We start with a 66-residue minibinder of three helices, modelled against an M67 family metallopeptidase from an Acidobacteriota bacterium. Its second helix makes most of the contacts, while its third leans on a target helix.

The target sequence is: MGKVITIPNEINQDLIRQAEMESPKECCGLLGGNDGLVSSRYPLLNRAAIPETSYFAAPDELFRAIKLMRERGEELIAIYHSHPKTDPYPSRKDLDMAFYAQAVYLIISLKNDASARAFTIVSPKVSEVEIKII

The starting binder is: MSKRLKKRLERFAERLSKESGIPASELLAAMEMHARELLDEMSEDEAAKKVERDFSKFIKEDLKRR

Co-folded model of the target and the binder:
């Protein structure tokens, strides 16, 4: 009965491709869809001062992505970012900054082979969310 | 992030949600992604004000175009 996020294979490959293209910088973005099924990826430019270990997005770009989700009849499914050199697990900063309890955080790691894990964070508790690729 | 800052932004997101029709949850997620680096650069009070100013600006501009 755990929470599940379902990602079409094509979108999963796009996420990996974005992470690989931006490496050694973190990439970030939003996943939109309905009922846990992702239908759209909204990549965002990482504007962090030290993008190799952090991510930061501009408010106008965030707002535009959310409006497009609304126009498409989608809801926010997940917030994602990549860890080019570390495991697919929330960093201390990810834990400290997570304040929306129902958000799903998808983390793509390029340590070794590309892999992804997803979580909900109700600080200090981290709970894993199942990822189903279809 | 302190509980005080979190509650401030939650209340702000609820107000903005009522004005815009965008769910407060989505506004909060966006505010989180924007606030991440601000807290490295400025105080919590300054960061809260900047988040509130930036998101108010874009919501007001959007409402004028409707």
């Amino acid at each position: 009965m755990g929470k599940v996020i379902t990602i079409p294979n094509e979108i999963n490959q796009d996420l990996i491709r974005q992470a690989e293209m931006e490496s050694p910088k973190e990439c970030c973005g939003l996943l939109g869809g309905n009922d846990g099924l992702v239908s759209s990826r909204y990549p965002l430019l990482n504007r962090a001062a030290i993008p190799e270990t952090s991510y930061f997005a501009a408010p106008d770009e965030l707002f535009r992505a959310i409006k497009l989700m609304r126009e498409r009849g989608e809801e926010l499914i997940a917030i994602y970012h990549s860890h080019p050199k570390t495991d697919p697990y929330p960093s201390r900063k990810d834990l400290d900054m997570a304040f929306y309890a129902q958000a799903v955080y998808l983390i793509i790691s390029l340590k070794n082979d590309a892999s992804a894990r997803a979580f909900t964070i109700v600080s200090p508790k981290v709970s894993e969310v199942e990822i189903k690729i279809i | 992030m302190s509980k005080r800052l979190k509650k401030r932004l939650e209340r702000f997101a609820e107000r903005l949600s009522k004005e815009s029709g965008i769910p407060a949850s989505e506004l909060l997620a966006a505010m989180e992604m924007h606030a991440r680096e601000l807290l490295d650069e400025m105080s919590e009070d300054e960061a809260a004000k900047k988040v509130e100013r930036d998101f108010s600006k874009f919501i007001k501009e959007d409402l004028k175009r409707r």

Every structure here is computed, and so is every gain or loss in binding, with no experiment to confirm it. Each variant is compared with the parent, the best design so far.

We begin with S25R, on the binder's second helix, where Ser25 has no lasting contact. Predicted binding hardly moves. The arginine forms a salt bridge with target Glu75 and lies against Tyr100, but binder Glu32 loses a hydrogen bond, perhaps cancelling the gain.

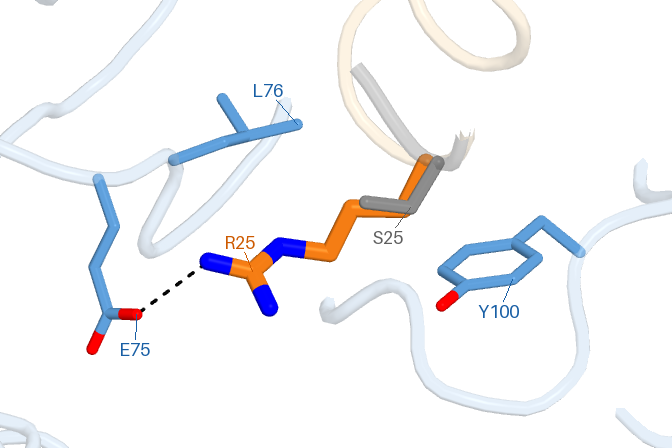
S25R near target Glu75, Leu76 and Tyr100, with the old side chain gray, the new one orange and target residues blue. Only one of the repeated predictions is pictured each time, with dashes for its possible hydrogen bonds; the text goes by what most predictions agree on, which may be fewer bonds.

Next is R36K/F55R. Binder Arg36 hydrogen-bonds to target Tyr55 and pairs with Asp94, while binder Phe55, on the third helix, rests on target Pro59. The modelled interaction gets much weaker, and the binder has no reliable placement. Lysine may not sustain arginine's bonding network, or the lost aromatic ring may matter; we cannot separate the two.

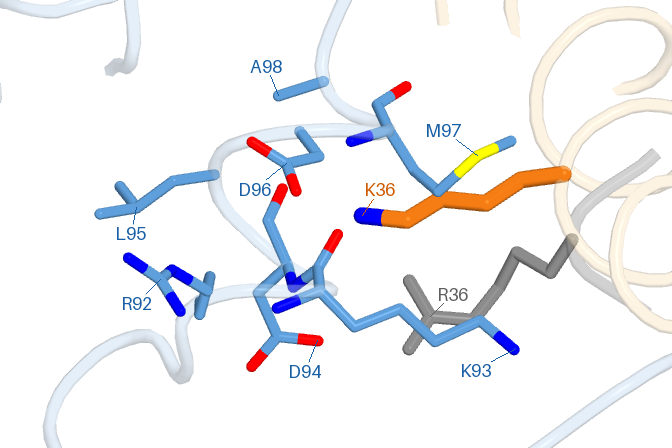
R36K, superimposed on the parent's pose, near target Lys93, Asp94 and Met97.

In M33S/E46Q, binder Met33 reaches into a pocket including target Cys28, Leu30, Leu44 and Ile79, whereas Glu46 makes no regular contact. This pair is expected to hurt badly. Again no trustworthy pose emerges. Serine probably leaves the hydrophobic pocket empty, though that mutation is not tested alone.

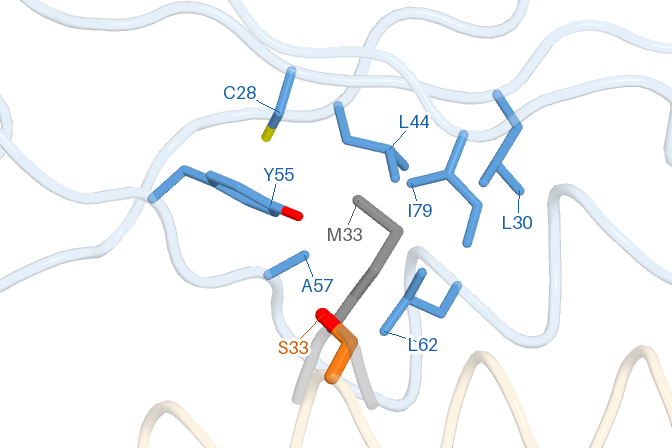
M33S, superimposed on the parent's pose, with target Cys28, Leu30, Leu44 and Ile79.

L38I/D40N changes binder Leu38, which touches target Phe56, and Asp40, which pairs with target Lys93. The modelled interaction stays about level. Isoleucine keeps the ring contact and asparagine only grazes the lysine, so that salt bridge looks dispensable.

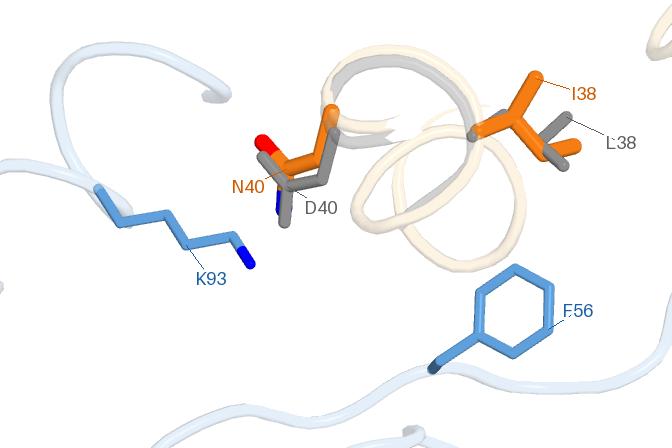
L38I/D40N beside target Phe56 and Lys93.

Now take E37F. Binder Glu37 lies against target Ala48, Ala49 and Phe56, hydrogen-bonding to the Ala49 backbone. The mutation is expected to hurt. Phenylalanine keeps only Phe56, and binder residues 33 and 34 lose their hydrogen bonds to target Ala57, suggesting that the ring unsettles this stretch.

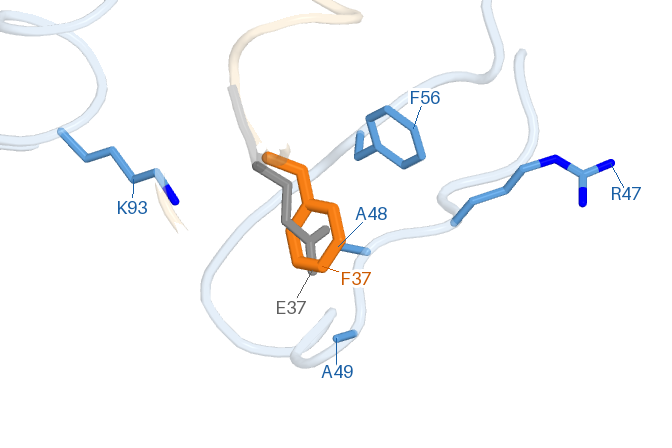
E37F with target Ala48, Ala49 and Phe56.

E32L replaces a binder glutamate that lies along target Met97, Ala98 and Phe99 and hydrogen-bonds to Tyr105 and the Phe99 backbone. The modelled interaction weakens. Leucine touches only Phe99 and the binder shifts, probably because a hydrocarbon side chain cannot make those bonds.

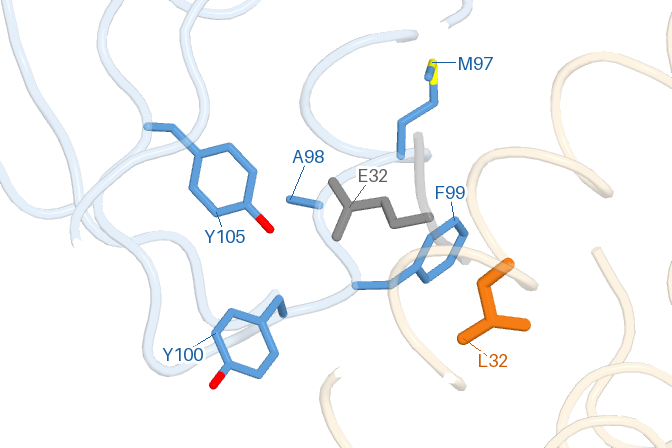
E32L among target Met97, Phe99 and Tyr105.

E32K puts a positive charge in place of that same hydrogen-bonding glutamate. Here the predicted loss is large. Lysine also keeps only Phe99, and the binder slides, bringing its Leu27 onto target Phe63. The new contacts apparently do not repay the lost bonds.

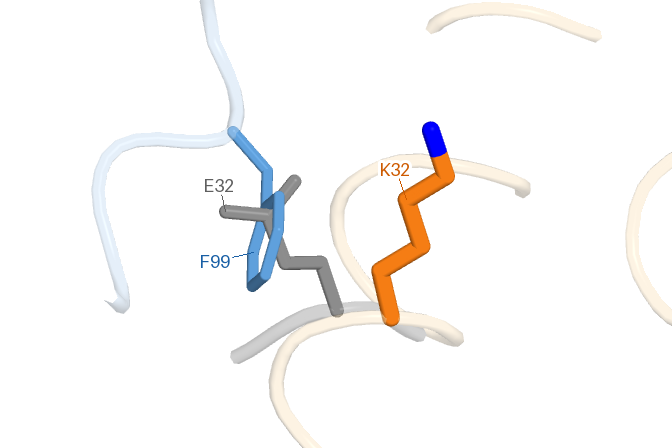
E32K near target Phe99, with the parent superimposed on the variant's pose.

With P23D/L39K we change binder Pro23, a loop residue against target Arg70, and Leu39, which touches target Met97. Binding is predicted to weaken. Aspartate finds no stable partner, lysine still reaches Met97, and binder Ile22 leaves target Ile66. Poorer packing around the loop may contribute, but either mutation could be responsible.

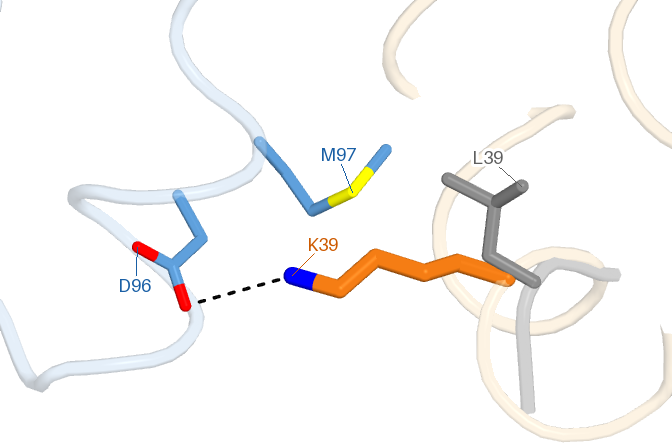
L39K beside target Asp96 and Met97.

Then comes A30I/E32K. Binder Ala30, in the second helix, touches only target Leu62, and Glu32 still holds its bonds to Phe99 and Tyr105. The modelled interaction gets stronger, and this variant becomes the parent. The binder shifts, with Ile30 spanning target Pro59, Leu62 and Ile66, and Lys32 on Phe99. Since E32K alone does so poorly, isoleucine makes the difference, probably by filling a hydrophobic patch that alanine cannot cover. We do not know how A30I would fare without the lysine.

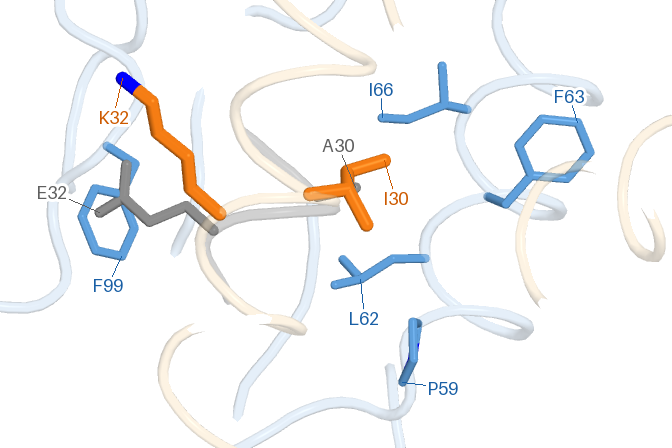
A30I/E32K with target Pro59, Leu62, Phe63, Ile66 and Phe99, the earlier binder superimposed on the variant's pose.

On this parent, P23K replaces the binder's loop proline against target Arg70. The prediction is essentially unchanged. Lysine pairs with target Glu75 but also sits near the positive Arg70, so attraction and repulsion may balance.

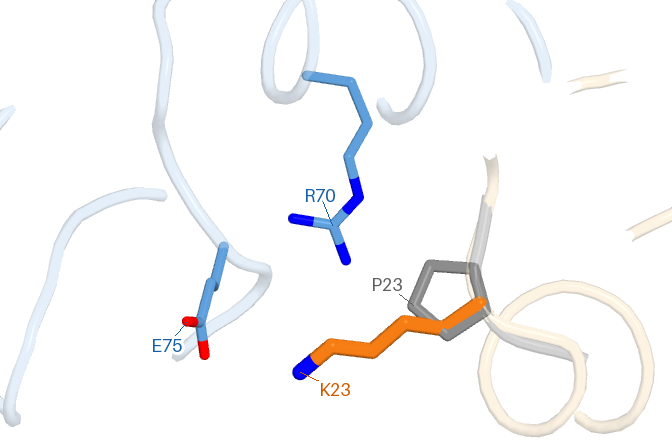
P23K near target Arg70 and Glu75.

L27Q/D62E alters binder Leu27, now on target Phe63, and Asp62, which forms a salt bridge from the third helix to target Lys67. Together they are expected to hurt. Glutamate keeps that bridge and adds another to target Arg64, but glutamine scarcely reaches Phe63. The lost hydrophobic contact is the likelier cause, though it is not isolated.

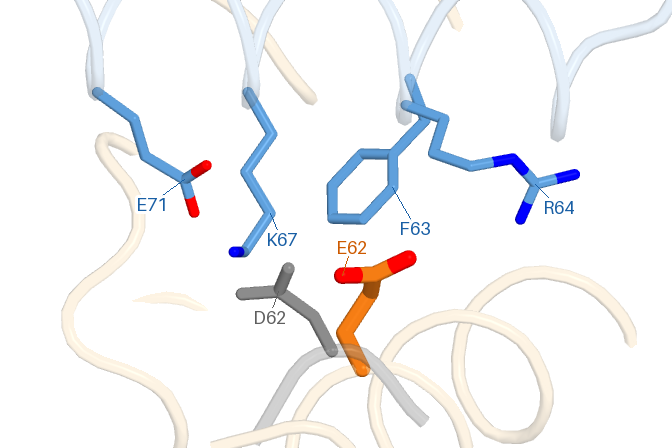
D62E with target Phe63, Arg64, Lys67 and Glu71.

In R36Y/R66Y, binder Arg36 now rests on target Met97 and Phe99, and the terminal Arg66 pairs with target Glu71 while sitting near Lys67. We see no real change in predicted binding. Tyr36 keeps the packing and adds target Asp96, while Tyr66 has no lasting partner. In this pose, neither arginine seems essential.

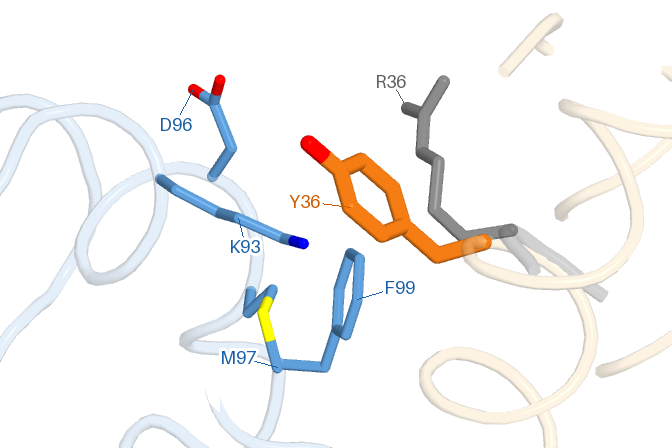
R36Y near target Asp96, Met97 and Phe99.

H34R replaces the binder histidine lying against target Pro59. The modelled interaction gets far weaker. Arginine still touches Pro59, so the contacts do not explain the drop; a long, charged side chain may simply fit poorly here.

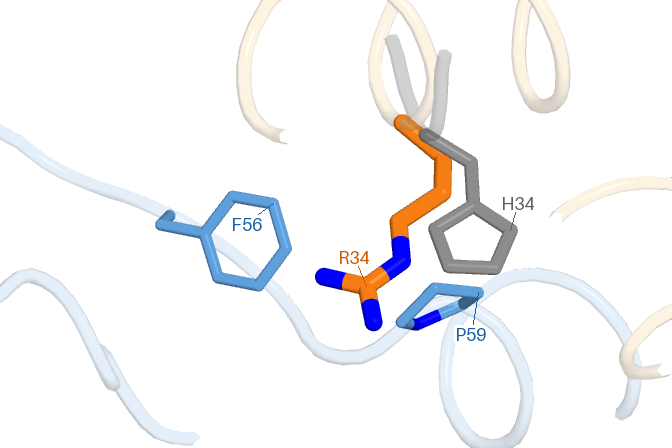
H34R beside target Phe56 and Pro59.

I22V shortens a binder loop residue that touches target Phe63, Ile66 and Lys67. This is expected to help, and the variant becomes the parent. Valine keeps Ile66 and Lys67 but gives up Phe63, which binder Ser20 and Ile30 now reach. Removing a methyl group may let those residues settle closer.

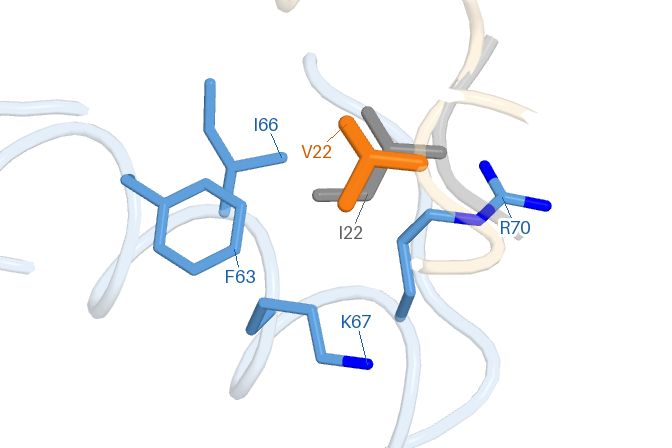
I22V with target Phe63, Ile66, Lys67 and Arg70.

I30V makes the same trim at binder Ile30, which covers target Pro59, Leu62, Phe63 and Ile66. The modelled interaction gets weaker. Valine retains only Leu62 and Ile66. Like alanine, it appears too small for this patch.

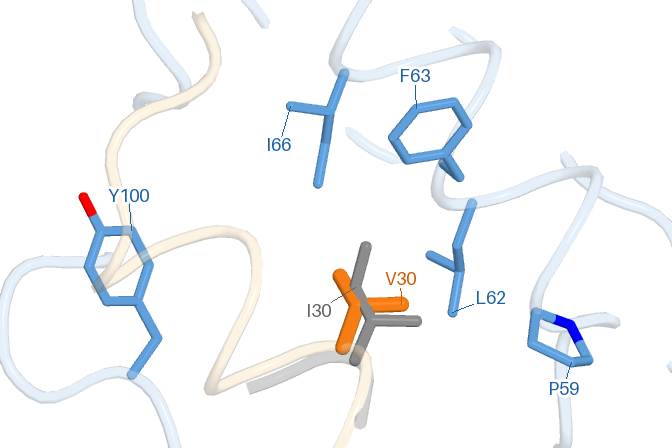
I30V against target Pro59, Leu62, Phe63 and Ile66.

With K32W we replace the binder lysine resting on target Phe99. Predicted binding falls. Tryptophan touches target Met97 and Phe99 and hydrogen-bonds to the backbone of Asp96 and Met97, but binder Ile30 leaves Pro59 and Ser20 leaves Phe63. The bulky ring seems to gain locally at the expense of packing elsewhere.

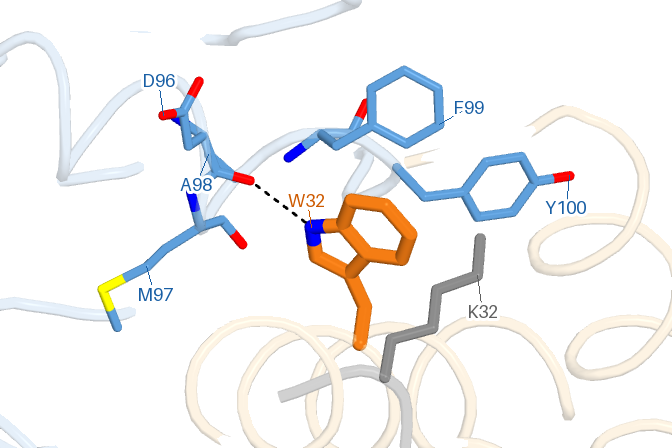
K32W near target Asp96, Met97 and Phe99.

We return to P23K, now next to Val22, with the binder's proline still against target Arg70. The modelled interaction holds steady. Lysine trades Arg70 for a salt bridge to target Glu75, apparently an even exchange, and the parent stays.

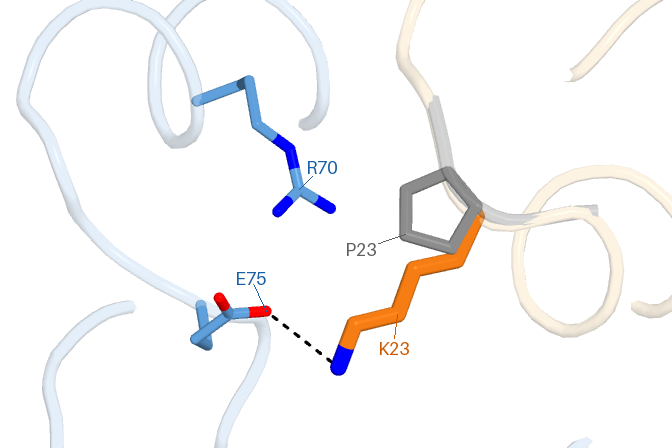
P23K with target Arg70 and Glu75.

The best design overall is therefore I22V/A30I/E32K, with a confidently modelled interface and stronger predicted binding than the start.

Its sequence is: MSKRLKKRLERFAERLSKESGVPASELLAIMKMHARELLDEMSEDEAAKKVERDFSKFIKEDLKRR

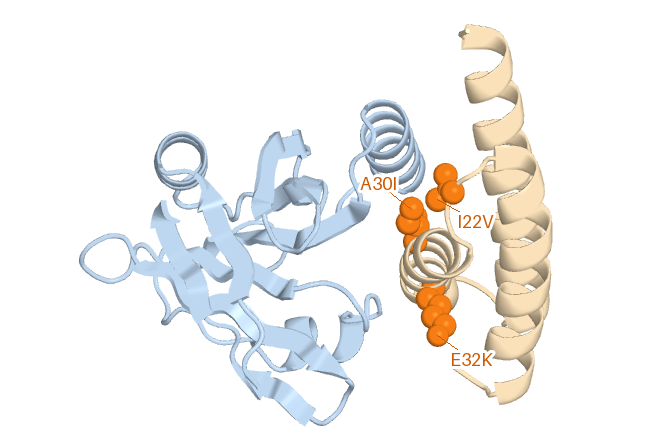
The final complex, with the target pale blue, the binder pale orange and side chains that differ from the start as orange spheres.

So what does this target want? The predictions favor close hydrophobic packing on its helical patch of Pro59, Leu62, Phe63 and Ile66. On the binder, that means isoleucine at 30 rather than something smaller, a compact valine at 22, and probably leucine at 27. Binder Phe55, Phe58 and Ile59 cover the same helix, with Asp62 pairing with target Lys67. Binder Met33, now outside its original pocket, connects target Leu62 to the Met97, Phe99 and Tyr100 loop, and is probably best kept large and hydrophobic.

Binder position 32 depends on context: the predictions prefer glutamate in the starting pose, and accept lysine when Ile30 accompanies it. They argue against tryptophan there, against arginine in place of His34 and, in the starting pose, against leucine at 32 or phenylalanine at 37. Extra salt bridges at the rim bring no predicted gain, so the models favor getting the hydrophobic fit right first.